User: The target is septicolysin, a bacterial protein. Where does this 71-residue minibinder sit on it?

Target: MKLAEALIERKELQSRLSRLNQRLQANALVQEGDVPSEDPKVLIKDVETTIDELTTLVDRINKTNGVVIVDGKTLSEMITKRDFMVKRISIMREFLQKASNKIERYSRNEIMITATVDVKPYQKIVDKLSYEARMLDAKIQYTNWNTELI

Starting binder: GVSKEEAKELLELYEKAKAINPDKESPRPLKVEYKGKPAKVYVYDGYLVFIFPDGKIEEAKKEDLLEIANQ

The predicted pose of the binder on its target:
Amino acid sequence: MKLAEALIERKELQSRLSRLNQRLQANALVQEGDVPSEDPKVLIKDVETTIDELTTLVDRINKTNGVVIVDGKTLSEMITKRDFMVKRISIMREFLQKASNKIERYSRNEIMITATVDVKPYQKIVDKLSYEARMLDAKIQYTNWNTELI
Amino acid sequence: GVSKEEAKELLELYEKAKAINPDKESPRPLKVEYKGKPAKVYVYDGYLVFIFPDGKIEEAKKEDLLEIANQ
């Protein structure tokens, strides 16, 4: 099984667990004399089985991410770098969007609202970081599809 | 170097890849021929990124392809 296929299966198992949780909670109580729509003992067992499968799969994914080397770094290090590059880009884009959104509207006291920074040089830096993040993400994705899960 | 015909083909690929892989976590790569070489392509918002067997990575911007295709 490829590492990328394992990541897809992890997401599917997480979704299954979420639905099982909702079904289990919906069957916690009934009116006296009634029976629940689904047997809670069966649902509890299904939750346990799904958790056991997730535990094994996530452990194998983590081990694989820790031993695969690309350009002198572990896949785990590459993923961490990408995730925080994306976070940095997201923060800066939000700020620059707000700073670029000049409201030509005067307040009741006719006070202009202005940007606090020169947006243009910062936007160029963010564009460069965004390019680098796409290159790193593409390399991670390629590695995920070409790596066997251990 | 991208011809008008190549730009149209890449734009079709972009839309096909977006339709097949809505989930970002582990998008399935598409196998393509780009600039006469086999490559794998990954789609991002507004971009295609090509990875060649030698590890070289190139990107194409959707906006640029649209401009070329409409010439």

Reply: It covers a helical surface that includes target Ile8, Lys11 and the stretch from Tyr131 to Trp145, using a loop and several strands. Every structure and outcome here reflects a computed prediction of the interface, not a measurement. Each round builds on the baseline, the best design so far.

User: What does Ser26Ile/Ile57Gln do?

Reply: It is expected to help, and becomes the baseline. In the binder's loop, Ser26 touches only target Ile8, while isoleucine also reaches Ala4 and Leu7, a plausible match for that nonpolar patch. On strand 4, Gln57 gives up contact with target Lys139 but hydrogen-bonds to the Met135 backbone. Neither change can be credited alone.

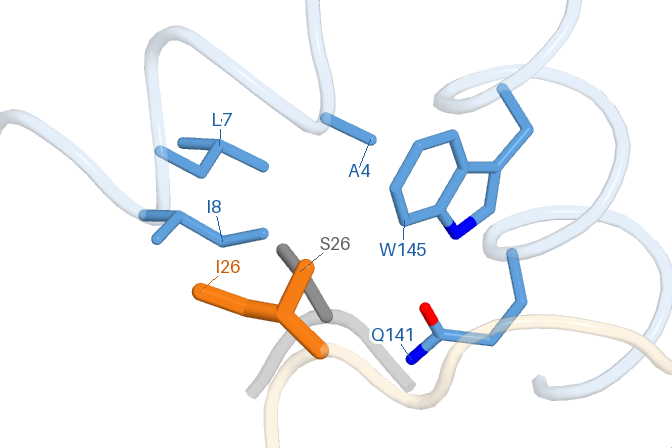
Ser26Ile, with the old side chain gray, the new one orange, and target residues including Ala4, Leu7 and Ile8 blue. Here and below, any dashes link polar atoms that lie close in one sampled model; the discussion ignores those that don't recur across predictions.

User: And Arg28Val/Tyr44Lys?

Reply: This pair is expected to hurt badly. In the baseline, loop residue Arg28 rests against target Trp145, while Tyr44 on strand 2 meets target Arg134 and hydrogen-bonds to Asp137 and the Ala138 backbone. The variant cannot be placed reliably, perhaps because valine and lysine cannot reproduce those contacts.

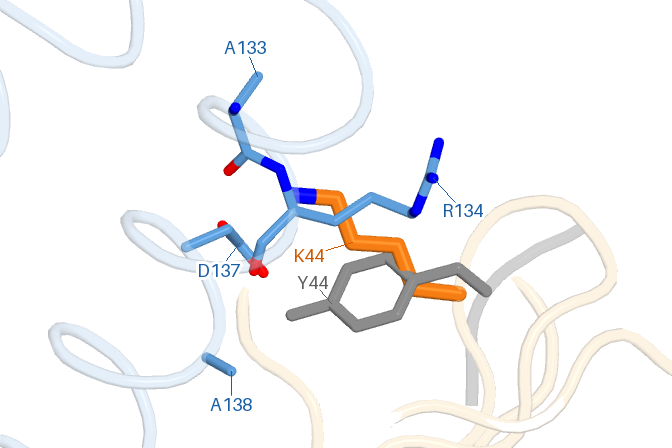
Tyr44Lys, overlaid on the earlier pose, with target Arg134, Asp137 and Ala138.

User: What about Pro27Tyr?

Reply: Little difference is expected, so proline stays. Both loop residues touch target Gln141 and make a backbone hydrogen bond to Trp145. Tyrosine adds another to Gln141, but binder Tyr42 loses its bond to the backbone of target Tyr142.

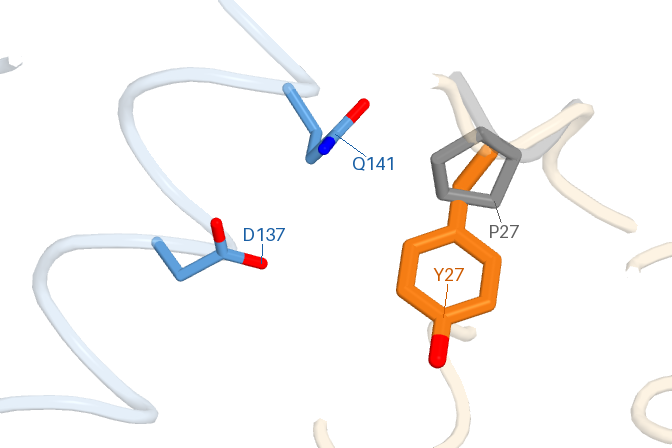
Pro27Tyr beside target Asp137 and Gln141.

User: How does Pro29Ile/Ile51Leu fare?

Reply: It is expected to hurt greatly, leaving no dependable binding arrangement. The binder's Pro29 lies against target Trp145, and Ile51 on strand 3 meets target Ala138 and Tyr142. Losing proline may loosen the loop, or leucine's different branching may fit poorly.

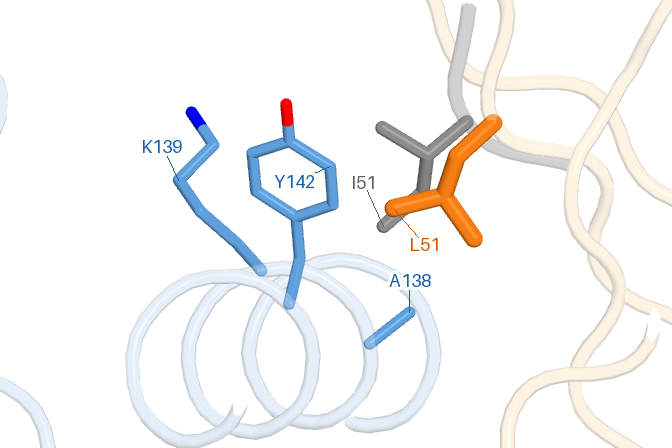
Ile51Leu near target Ala138, Lys139 and Tyr142.

User: What happens with Tyr47Trp?

Reply: This change alone is expected to hurt severely. Tyr47 on strand 3 leans on target Arg134, and with tryptophan the binder's placement becomes uncertain. The larger ring may not fit beside that arginine.

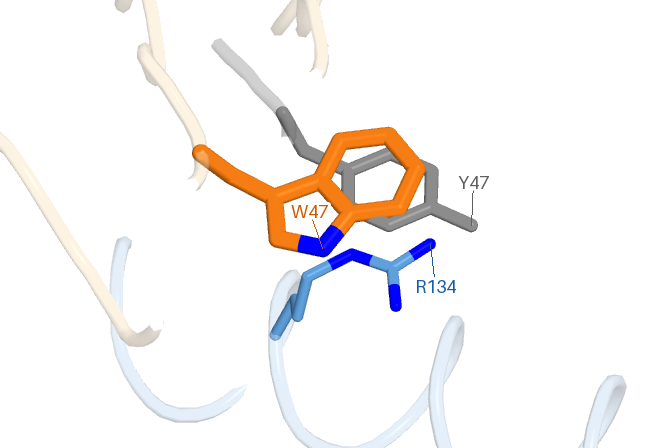
Tyr47Trp beside target Arg134.

User: And Gln57Asp?

Reply: That is also expected to hurt a great deal, with no clear pose emerging. Aspartate is shorter and lacks glutamine's amide donor, so it probably cannot keep the hydrogen bond to the target's Met135 backbone. It would also put a charge beside that nonpolar side chain.

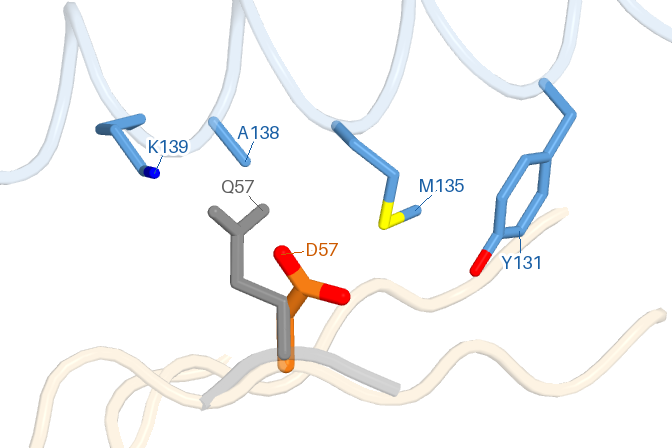
Gln57Asp with target Tyr131, Met135, Ala138 and Lys139.

User: What does Tyr42Phe do?

Reply: It is expected to help greatly, and joins the baseline. On strand 2, tyrosine touches target Gln141 and Tyr142 and hydrogen-bonds to the latter's backbone. Phenylalanine gives up that bond, keeps both neighbors and adds target Ala138 and Trp145. Removing the hydroxyl apparently lets the ring settle into a largely nonpolar site, which may be worth more than the hydrogen bond.

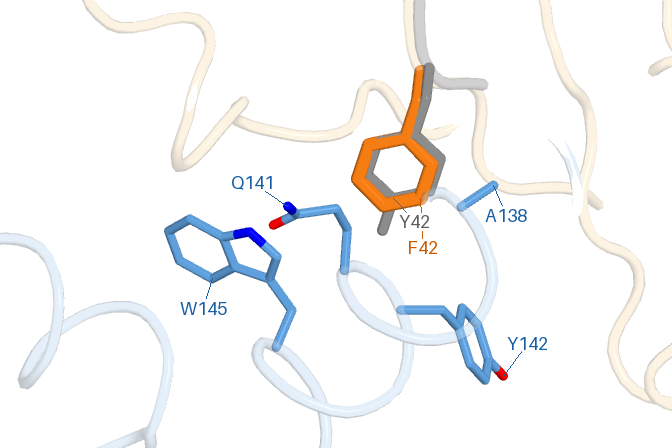
Tyr42Phe among target Ala138, Gln141, Tyr142 and Trp145.

User: How about Ile26Ser/Gly55Ile?

Reply: The pair is expected to hurt sharply, and the docking becomes unreliable. Serine would cover less of target Leu7 and Ile8 than isoleucine does. Binder Gly55 on strand 4 has no consistent target contact, but a bulky replacement could strain the fold, so either change may be responsible.

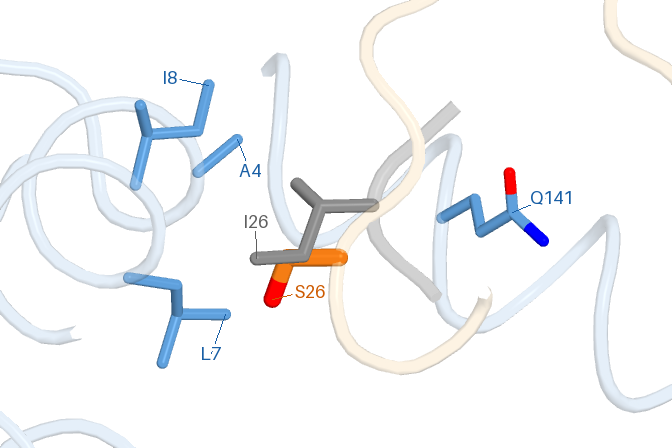
Ile26Ser near target Ala4, Leu7 and Ile8.

User: And Tyr47Ile/Pro53Glu?

Reply: This round is expected to hurt. Binder Ile47 still meets target Arg134, though without a flat ring to lay against it. Loop residue Pro53 only grazes target Tyr142, and glutamate finds no lasting partner. Binder Phe42 also loses target Trp145, suggesting a shift in the interface.

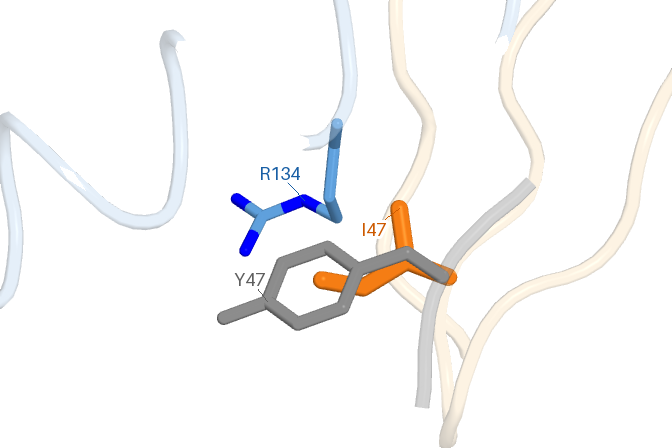
Tyr47Ile beside target Arg134.

User: What comes of Asp23Gln/Ile51Tyr?

Reply: It is expected to be roughly neutral, and neither change is kept. Gln23 in the loop loses aspartate's salt bridge to target Lys11, while Tyr51 keeps target Ala138 and Tyr142 and adds Lys139. Binder Phe42 and Tyr44 lose their packing against target Trp145 and Ala138, respectively. Gains and losses may cancel.

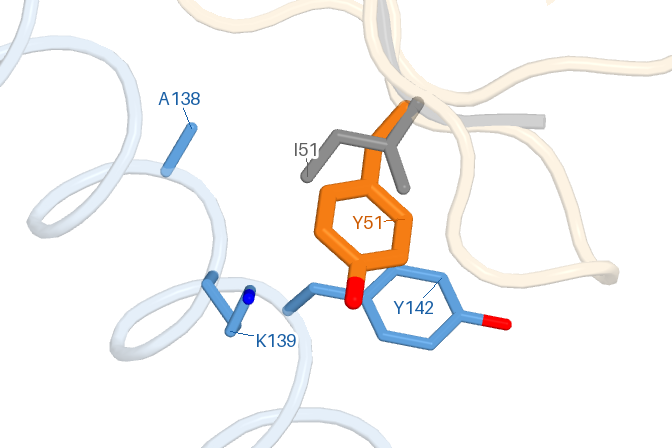
Ile51Tyr with target Ala138, Lys139 and Tyr142.

User: What about Glu25Lys?

Reply: No real effect is expected, so the baseline stands. This loop position loses its salt bridge to target Lys11 but keeps a backbone hydrogen bond to Gln141, and binder Phe42 slips off target Trp145. The bridge seems dispensable, perhaps because binder Asp23 can also pair with that lysine.

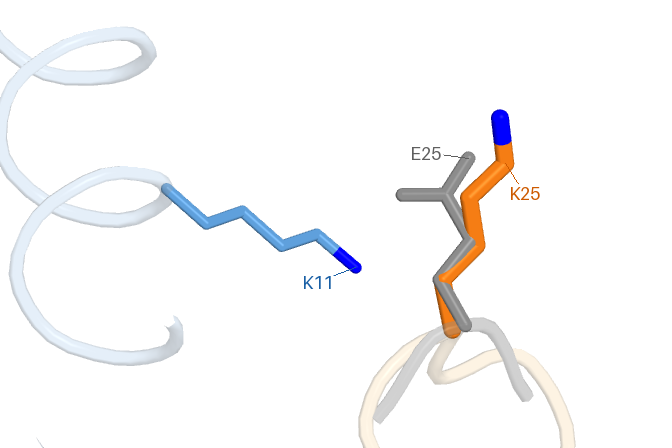
Glu25Lys beside target Lys11.

User: How does Pro29Ala/Phe42Gln fare?

Reply: It is expected to hurt heavily, and yields no trustworthy pose. Both original residues touch target Trp145, and Phe42 also meets target Ala138, Gln141 and Tyr142. A small alanine and a polar glutamine probably strip away much of that nonpolar contact.

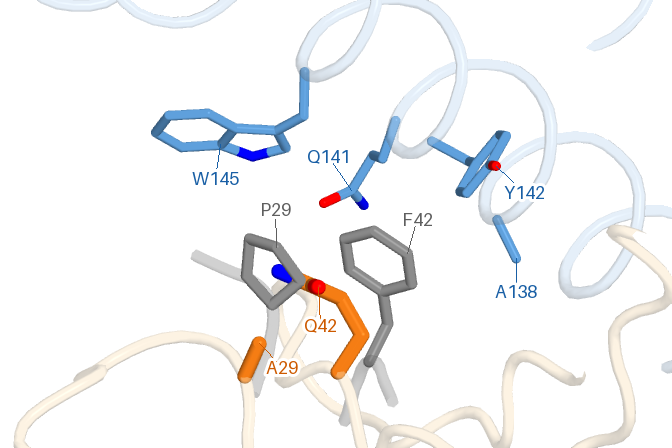
Pro29Ala/Phe42Gln with target Ala138, Gln141, Tyr142 and Trp145.

User: And Ala19Glu/Ile51Val?

Reply: Together they are expected to help, and both carry forward. Position 19, in the binder's first helix, makes no consistent target contact with either side chain. Val51 meets target Ala138 and Tyr142 just as isoleucine does. The contacts don't explain the gain.

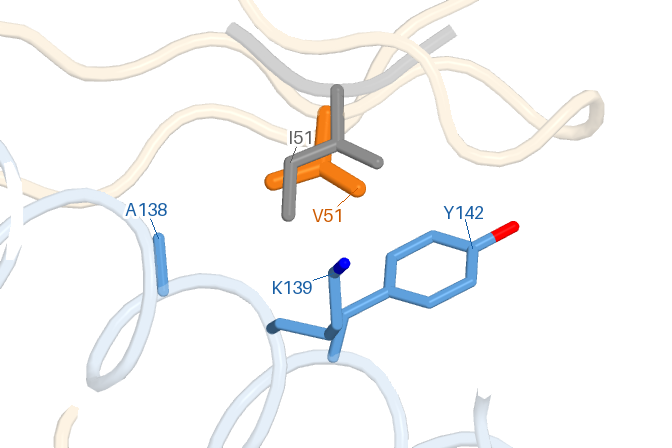
Ile51Val near target Ala138, Lys139 and Tyr142.

User: What does Glu25Pro/Glu59Lys do?

Reply: This combination is expected to hurt badly, leaving the binder's position unresolved. It removes the acids that pair with target Lys11 and Arg134. Glu59, on strand 4, also lies against target Tyr131 and Met135, and a lysine there may repel Arg134. Binder position 25 tolerates lysine, but proline could distort the loop, so the blame remains open.

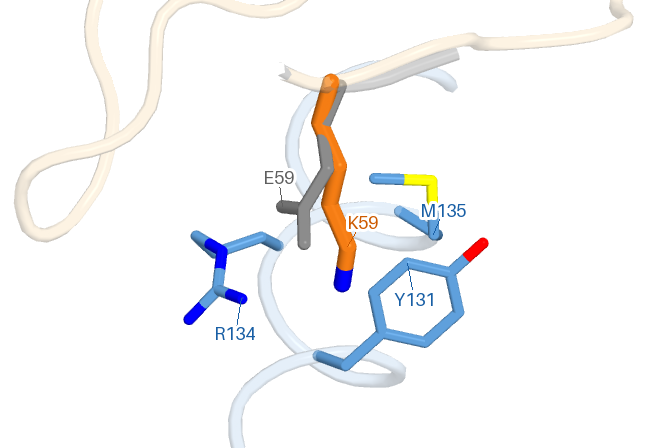
Glu59Lys, overlaid on the earlier pose, with target Tyr131, Arg134 and Met135.

User: How about Glu25Asp/Ile26Glu?

Reply: It is expected to hurt. Asp25 preserves the salt bridge to target Lys11. Glu26 still touches target Leu7 and Ile8 and gains a hydrogen bond to Asn144, but loses Ala4. Binder Lys40 also loses its hydrogen bond to target Asn146. A charge may suit the nonpolar patch poorly.

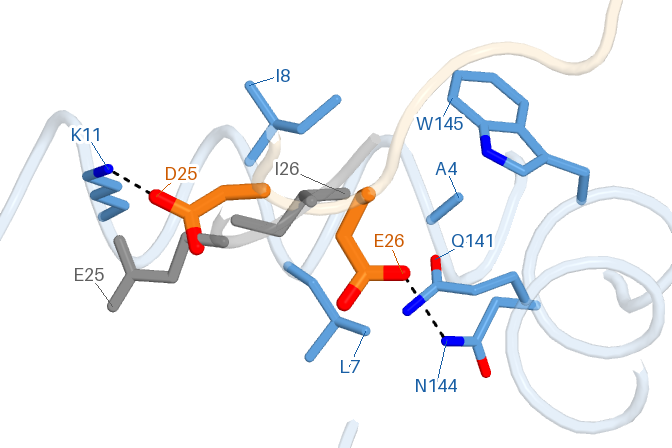
Glu25Asp/Ile26Glu with target Ala4, Leu7, Ile8, Lys11 and Asn144.

User: And Tyr47His/Gln57Arg?

Reply: These changes are expected to hurt severely, with no reliable placement. Histidine offers target Arg134 a smaller ring. Binder Gln57 hydrogen-bonds to the target's Met135 backbone and touches Lys139 in this baseline, so arginine could bring like charges together. Either effect might matter.

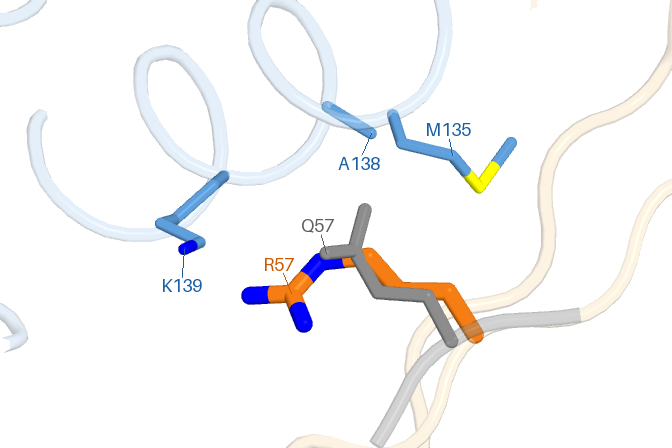
Gln57Arg near target Met135, Ala138 and Lys139.

User: Which design comes out best overall?

Reply: The one carrying Ala19Glu/Ser26Ile/Tyr42Phe/Ile51Val/Ile57Gln. It is predicted to be far better than the start, with a confidently modelled interface.

Final binder: GVSKEEAKELLELYEKAKEINPDKEIPRPLKVEYKGKPAKVFVYDGYLVFVFPDGKQEEAKKEDLLEIANQ

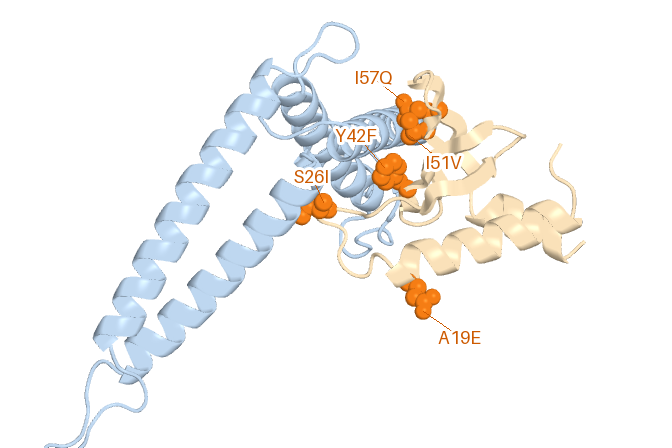
The final complex, with the target pale blue, the binder pale orange, and side chains that differ from the start as orange spheres.

User: So what does this target want from a binder?

Reply: The predictions favor nonpolar contact in two places. Phenylalanine at binder position 42, the clearest single gain, sits among target Ala138, Gln141, Tyr142 and Trp145, with binder Pro29, Val49 and Val51 covering the same helical face. Isoleucine at binder position 26 covers target Ala4, Leu7 and Ile8.

Around these, they favor binder tyrosines at 44 and 47 against target Arg134, the former also bonding to target Asp137. A glutamate at 59 pairs with that arginine, and a neutral glutamine at 57 reaches the target's Met135 backbone. Acids at binder positions 23 and 25 pair with target Lys11, though each seems replaceable.

Avoid tryptophan at binder position 47 and aspartate at 57, each expected to hurt on its own. Paired changes also argue, less directly, against polar residues at 26 or 42, positive charges at 44, 57 or 59, and replacing Pro29.